Scientist: Which surface of the target does this binder cover?

Colleague: It covers a mostly helical patch of the bacterial ribosomal protein S18 acetylase RimI, along with neighbouring strands and loops. The patch mixes nonpolar side chains with several acidic ones. All the structures and outcomes here are computed predictions, judged at the interface, and none is measured.

Scientist: The target sequence is: MTIREATLQDAAAVAVLFDAYRIHYEQAPDLPGAEAFIADRIRNRESVIYLAEEGEELLGFVQLYPLFTSVGMQRAWVLNDLYVWEQYRNTGVGRALIDAAKALAQSTNAKWIMLQTHNDNVNAQALYEKTGFEKDDIYYYYYLSV

The starting minibinder, 72 residues long, is: MSEEERSARRIEASKTFLREKLGVSEEEIERLVALVAGLSDPARALTAMARGPVKDEGQREDYRAFLRRLAQ

Predicted structure:
């Protein structure tokens, strides 16, 4: 198994995993839309994507969005998407992808990586805690629909 | 070997895998091929579909359902 950064040449293959991820979150299939979204993020340098591979098989991916922490005047990252095919869960793939995200944060002198996960997703919570994330229970998120 | 020849061979290998290892119907395979034809790299997309996570029958059936949804 190898971990590497995706490029535009990977957009079509990543889109298959990304659409599977979207469908897992109850979205309608939209493979052309998935590819366009992924390609735009890479082309515009609006995300960093790592792939887990074994031969020609894609096992999973992680997508990070760049952020800043204003008070600290420093880079940060959002780990926005982590998806691993079910058969490869609990085999170290998710951890390897998180390790790539940590290396990115280190290499960019970032202060932290943040993420959101649903409060009933105990398996993801366990993975994040085991890999060094700390749960924050002080702040609220507010949303304004536009 | 030209890139076109390499892509064509990957597409045919992927179709064979979908048919023989995943039991995807010919009609659904052709719909998947048509779907990926509009992407930037049809061969890579079809390979990603063909080489999906199928270790046991339960996972295989769930994965076929996913591919079927894409082929609609």
């Amino acid at each position: 198994m190898t971990i590497r950064e995706a490029t535009l040449q990977d957009a079509a293959a990543v889109a298959v995993l990304f659409d599977a991820y979207r469908i897992h979150y109850e979205q309608a299939p939209d493979l052309p839309g998935a590819e366009a979204f992924i390609a735009d993020r890479i082309r515009n340098r609006e995300s960093v994507i790592y792939l887990a591979e074994e031969g020609e098989e894609l096992l999973g991916f992680v997508q990070l969005y760049p952020l800043f922490t204003s008070v600290g005047m420093q880079r940060a990252w959002v780990l926005n998407d982590l998806y691993v095919w079910e058969q490869y869960r609990n085999t170290g793939v998710g951890r390897a992808l998180i390790d790539a995200a940590k290396a990115l944060a280190q290499s960019t002198n970032a202060k932290w990586i943040m993420l959101q996960t649903h409060n009933d997703n105990v398996n993801a919570q366990a993975l994040y805690e085991k890999t060094g994330f700390e749960k924050d229970d002080i702040y609220y998120y507010y949303y304004l629909s536009v | 070997m030209s890139e076109e020849e390499r892509s064509a061979r990957r597409i045919e290998a992927s179709k064979t895998f979908l048919r023989e290892k995943l039991g995807v119907s010919e009609e659904e395979i052709e719909r998947l091929v048509a779907l990926v034809a509009g992407l930037s790299d049809p061969a890579r997309a079809l390979t990603a579909m063909a080489r999906g996570p199928v270790k046991d029958e339960g996972q295989r059936e769930d994965y076929r359902a996913f591919l079927r949804r894409l082929a609609q």

Call the best design so far the template, with each candidate made from it and compared with it. What do L35V in helix 2 and K55Y in a loop do?

Colleague: Predicted binding is much weaker. The binder's L35 rests against target L31 and P32, while the shorter valine reaches only L31. Tyrosine at 55 still meets target Q87, but the backbone hydrogen bond to it is gone. Either loss could matter.

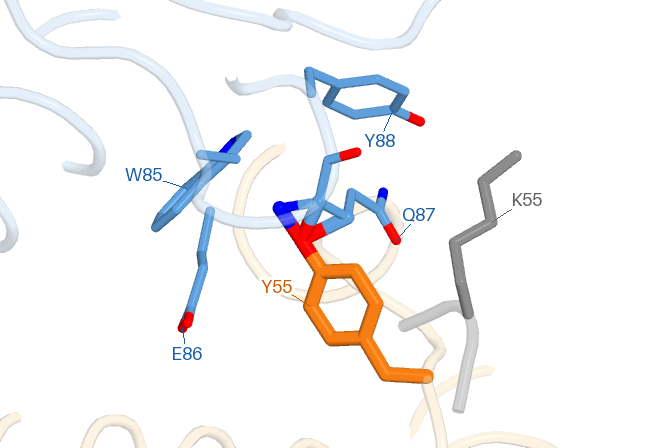
K55Y beside target W85, E86, Q87 and Y88, with the old side chain gray, the new one orange and target residues blue. The close-ups each come from a single predicted structure, whose polar contacts are dashed; the text follows the consensus of the predictions, so the two can differ.

Scientist: What about L39E in a loop, with A45I and A48Y in helix 3?

Colleague: That candidate ranks far lower and has no reliable placement on the target. In the template, L39 sits against target A12, L31 and E35, while the two alanines face target A12, A13 and V16. A negative charge beside E35 and extra bulk in a close fit are both plausible causes.

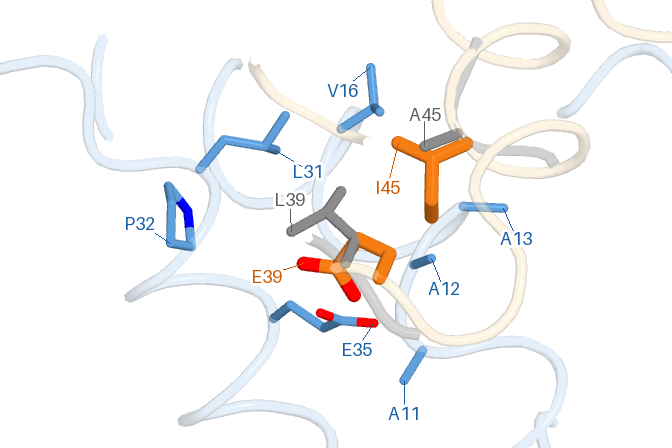
L39E and A45I laid onto the template's pose, near target A12, A13, V16, L31 and E35.

Scientist: And D41Y in the loop, with R44H in helix 3?

Colleague: It is a large predicted loss, with the binding position uncertain. Binder D41 only grazes the target, but R44 forms a salt bridge with target D10 and leans on A13. Histidine is shorter and mostly neutral, so it probably cannot replace that charge pair.

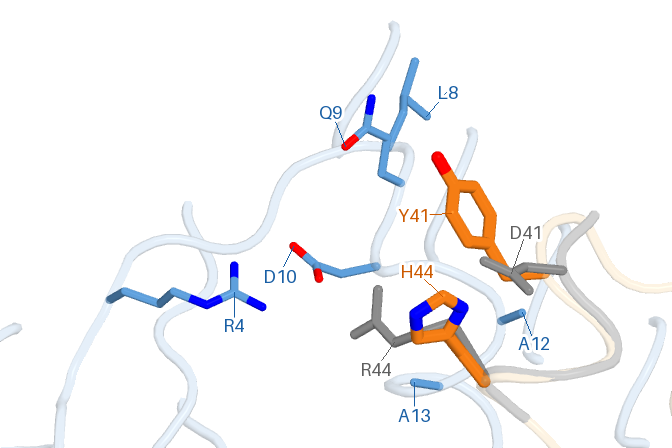
R44H and D41Y laid onto the template's pose, near target R4, Q9, D10 and A13.

Scientist: Suppose D41M comes with Y63M in helix 4?

Colleague: The pair ranks far worse. Methionine at 41 gains contact with target A12, but position 63 leaves target W85, and the binder sits differently. Losing the contact between two aromatic rings may outweigh the gain.

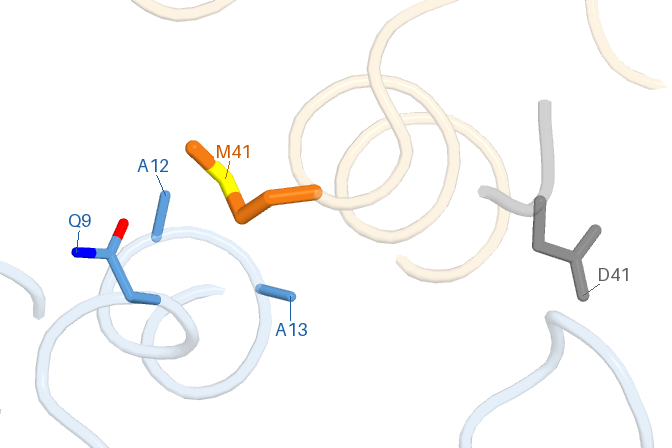
D41M near target Q9, A12 and A13, with the old binder laid onto the new pose.

Scientist: How do R69D and L70K fare, toward the end of helix 4?

Colleague: They are predicted to be very damaging. Binder K70 gains a salt bridge with target D19, binder R51 gains one with target E57, and binder P53 adds a backbone hydrogen bond to target Q87. However, aspartate at 69 hardly reaches target P29, where arginine rested, and some packing against target P32, W85 and Q87 disappears. New polar links apparently need not make up for a looser fit.

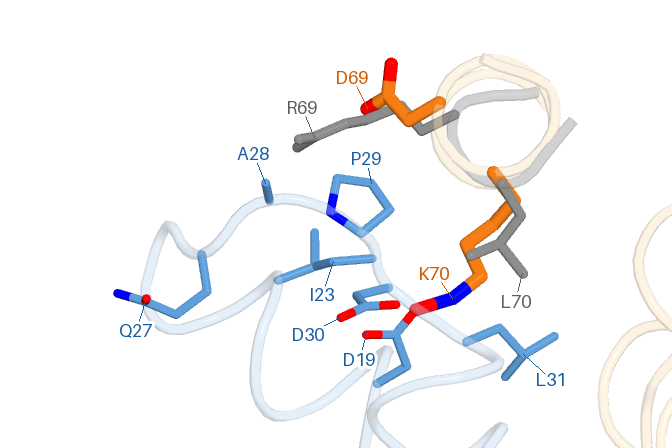
L70K and R69D near target D19, I23 and P29.

Scientist: What happens with L39Q, plus Q59E and F66M in helix 4?

Colleague: Predicted binding is far weaker, and no dependable arrangement emerges. Glutamine makes position 39 polar, as glutamate did. The template's Q59 lies against target Q87, and its F66 spans target A20, I23 and W85, a nonpolar surface that probably suits a broad ring. The three effects cannot be separated.

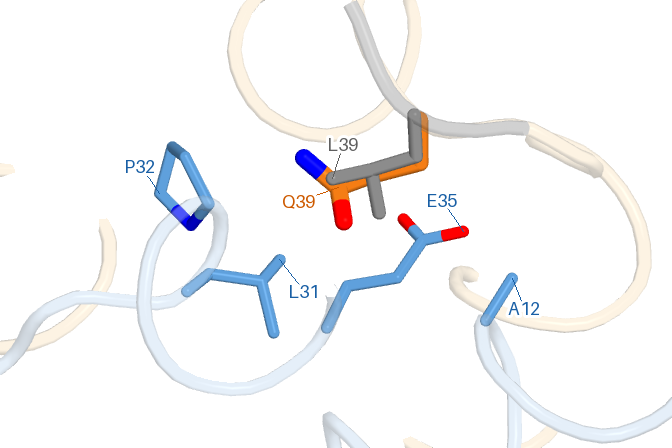
L39Q near target A12, L31, P32 and E35.

Scientist: And R44L with the loop substitutions S40K and G52K?

Colleague: This ranks far lower too, without a settled pose. Binder S40 hydrogen-bonds to target E35 through both backbone and side chain, while G52 makes little contact. Lysine at 40 may disturb that geometry, and leucine at 44 cannot form the salt bridge with target D10.

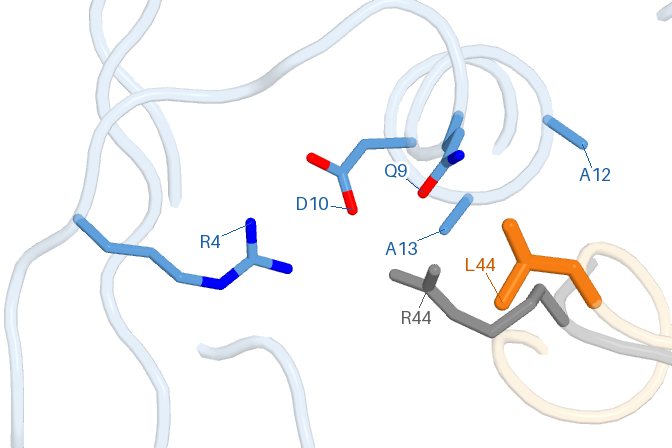
R44L near target R4, Q9, D10 and A13.

Scientist: What of R44K, A48D and R69K?

Colleague: The predicted loss is large, and the new contacts are uncertain. The lysines keep the arginines' charge but have less reach toward target D10 and P29. Aspartate at 48 would put a charge against the nonpolar target residues A13 and V16, which is probably costly.

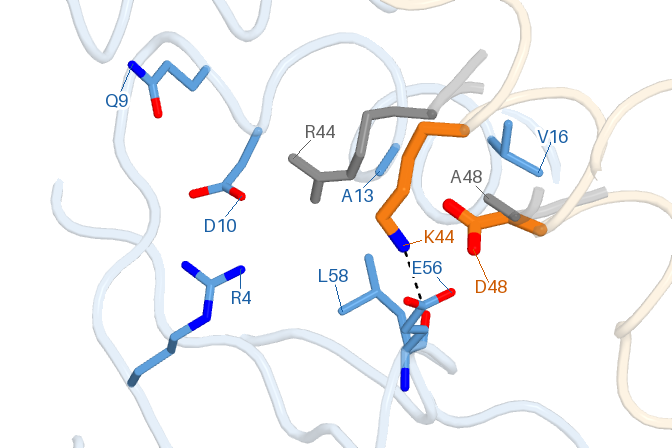
R44K and A48D near target D10, A13, V16, E56 and L58.

Scientist: How about R10K in helix 1, with A48Q and G52Q?

Colleague: Predicted binding is stronger, so all three enter the template. Where alanine met target A13 and V16, binder Q48 lies along V16, L17 and L58 and hydrogen-bonds to the L58 backbone. Binder Q52 turns a marginal position into hydrogen bonds with target E57, W85 and Q87, and also rests on W85. Binder P53 trades its packing against target W85 and Q87 for Y88, and binder K55 loses its packing against Q87. Position 10 still only skims target E56, so the glutamines are the likelier contributors, offering reach and hydrogen bonding without charge.

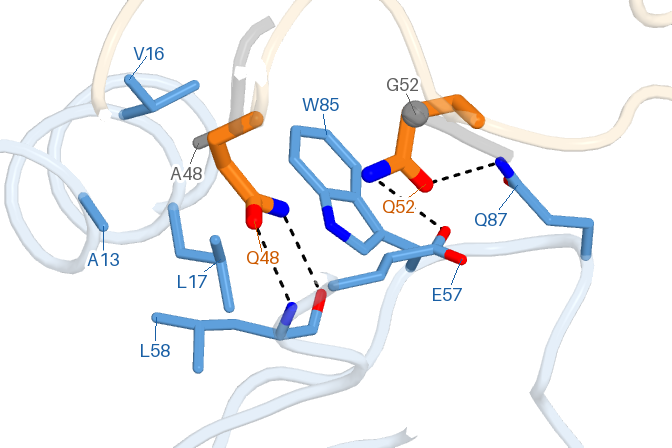
A48Q and G52Q near target V16, L17, E57, L58, W85 and Q87.

Scientist: What do T47I and M49I do in helix 3?

Colleague: They are predicted to be tolerated, ranking about level, and the template stays. Binder I47 sits more fully against target E56 than threonine did, and I49 keeps methionine's contact with target V16. Binder Q48 adds a hydrogen bond to the target's E56 backbone, without an evident net benefit.

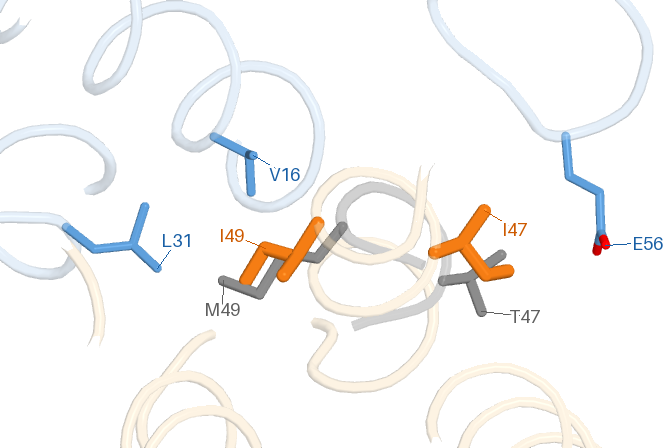
M49I and T47I near target V16, L31 and E56.

Scientist: And S2T near the binder's start, with P53M in a loop?

Colleague: That candidate ranks much worse. Position 2 has no consistent target contact either way. Methionine loses proline's contact with target Y88, the binder shifts, and links to target P32, L17 and W85 drop away. Proline's rigidity may be holding this loop in shape.

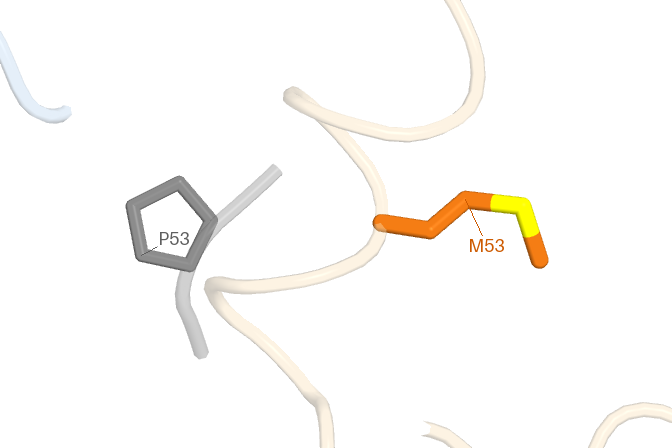
P53M with the old binder laid onto the new pose and no target residue close enough to draw.

Scientist: What if S2T comes with Y63F?

Colleague: That is a predicted gain, and both are carried forward. Phenylalanine keeps the ring against target W85 while dropping the hydroxyl. Binder Q48 gains a hydrogen bond to the target's E56 backbone and binder Q59 meets target E86, though binder Q52 loses its hydrogen bond to W85. Since T2 stays off the interface, Y63F is the likelier cause, but it is not tested alone.

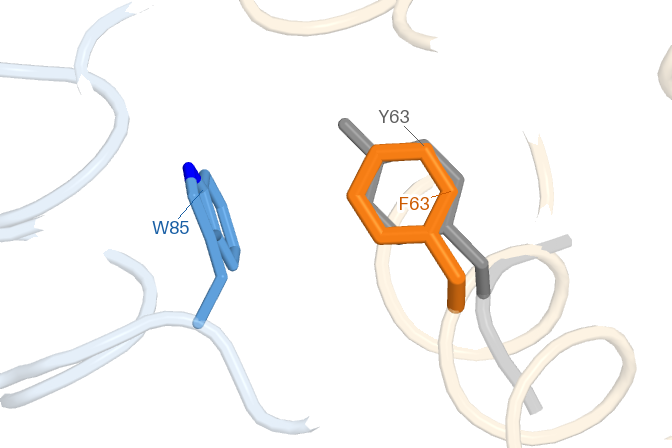
Y63F beside target W85.

Scientist: How do the loop substitutions R51L and V54Y fare with F66V?

Colleague: Predicted binding is much weaker. Leucine at 51 keeps contact with target E57 but loses arginine's contact with W85 and hydrogen bond to Q87. Position 54 goes from slight contact to none that lasts. The template's F66 covers target V16, A20, I23 and W85, and valine holds none of them, probably because it is too short.

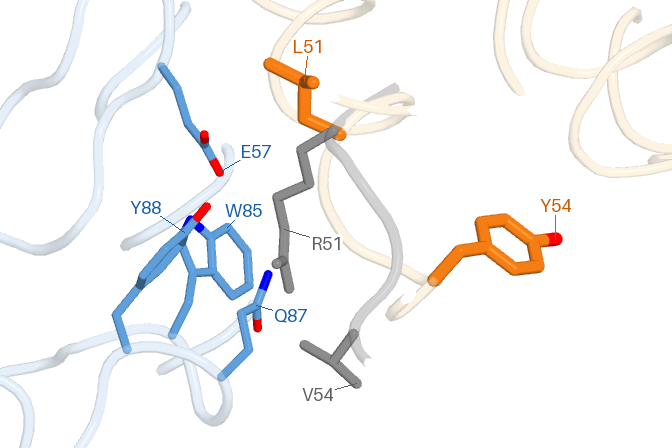
R51L and V54Y near target E57, W85, Q87 and Y88.

Scientist: What about S14G in helix 1, with T47I?

Colleague: It ranks lower. Position 14 is off the interface, and 47 only brushes target E56 before and after. Binder Q59 leaves target E86, while hydrogen bonds to target W85 and Q87 appear, so the contacts give no clear explanation. Glycine might destabilize the helix.

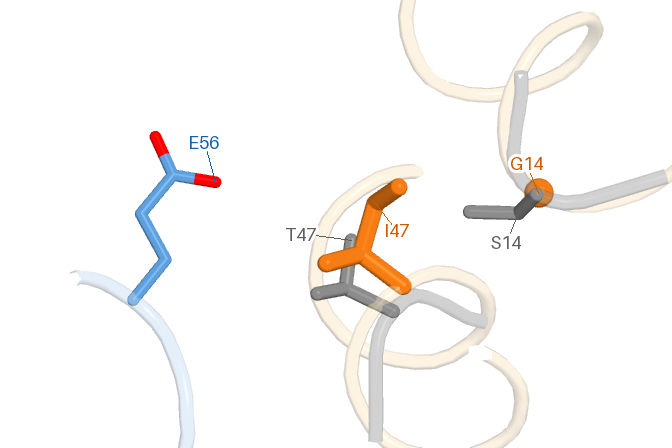
T47I and S14G, shown with target E56.

Scientist: And T47I with V54I?

Colleague: This pair is predicted to be advantageous and joins the template. Binder I47 and K10 now both settle against target E56, while I54, like valine, hardly meets target Q87. Isoleucine may suit the carbon stretch of that glutamate, but T47I also appears in a tie and a loss, so it cannot take sole credit.

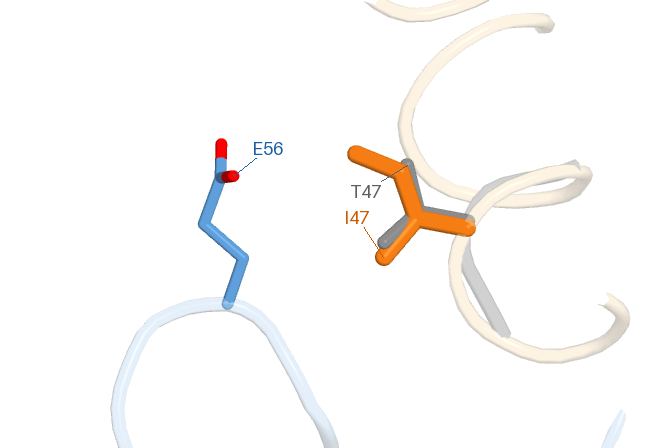
T47I beside target E56.

Scientist: What follows from V36W in helix 2, with A45M?

Colleague: A large predicted loss, with no trustworthy placement. Binder V36 only grazes target L31, and binder A45 fits against target A12. Both replacements are bigger, and crowding at 45 would also fit the earlier candidate containing A45I.

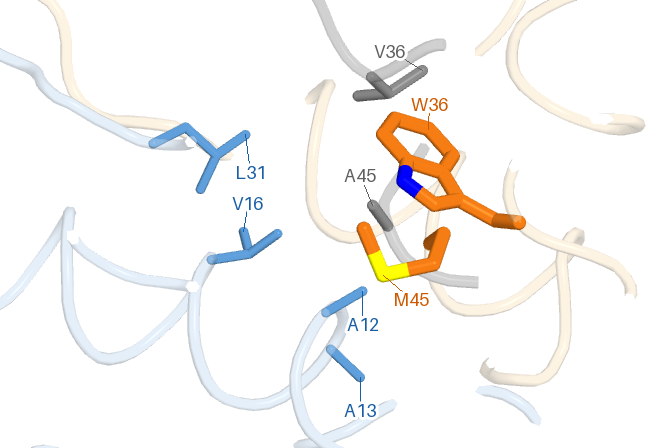
A45M and V36W near target A12, A13, V16 and L31.

Scientist: And R44L, I47Y and F63L?

Colleague: Predicted binding is weaker. Leucine at 44 keeps contact with target A13 and removes a like charge near target R4, but gives up the D10 salt bridge and a hydrogen bond to the Q9 backbone. Binder Y47 still meets target E56, while L63 loses target W85. Binder K10 and Q48 also slip from target E56 and L17, respectively.

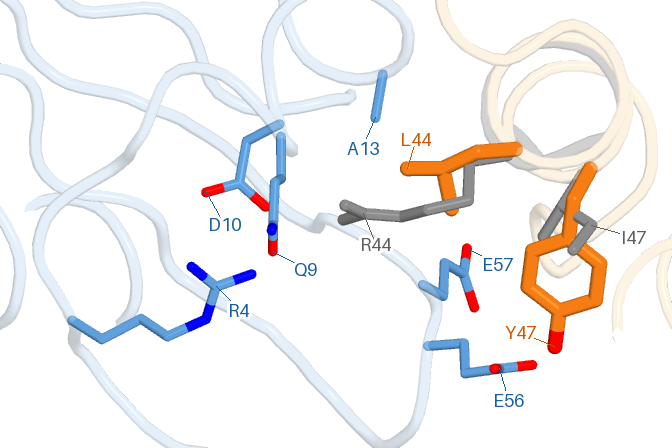
R44L and I47Y near target R4, Q9, D10, A13 and E56.

Scientist: Which design ranks highest overall?

Colleague: The one carrying S2T, R10K, T47I, A48Q, G52Q, V54I and Y63F. It ranks far better than the start, and its interface is confidently predicted, including a salt bridge from binder K10 to target E56.

Its sequence is: MTEEERSARKIEASKTFLREKLGVSEEEIERLVALVAGLSDPARALIQMARQPIKDEGQREDFRAFLRRLAQ

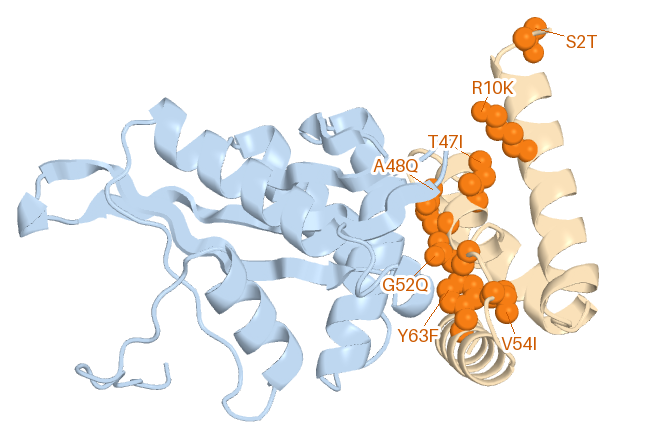
The final complex, with the target pale blue, the binder pale orange and side chains that differ from the start as orange spheres.

Scientist: So what does this target want from a binder?

Colleague: The substitutions come in groups, so advice on single positions is inference. The predictions favor glutamine at binder position 48, reaching across target V16 and L17 to the E56 and L58 backbone, and at 52, beside target W85. They favor aromatic rings at 63 and 66 around that tryptophan, proline at 53 against target Y88, and leucines at 35 and 39 near target L31. For the target's acids, they favor arginine at 44 for D10, serine at 40 for E35, and lysine at 10 with isoleucine at 47 for E56. They argue against bulk at 45, polar side chains at 39, an acid or large ring at 48, and trading close nonpolar contact for extra salt bridges.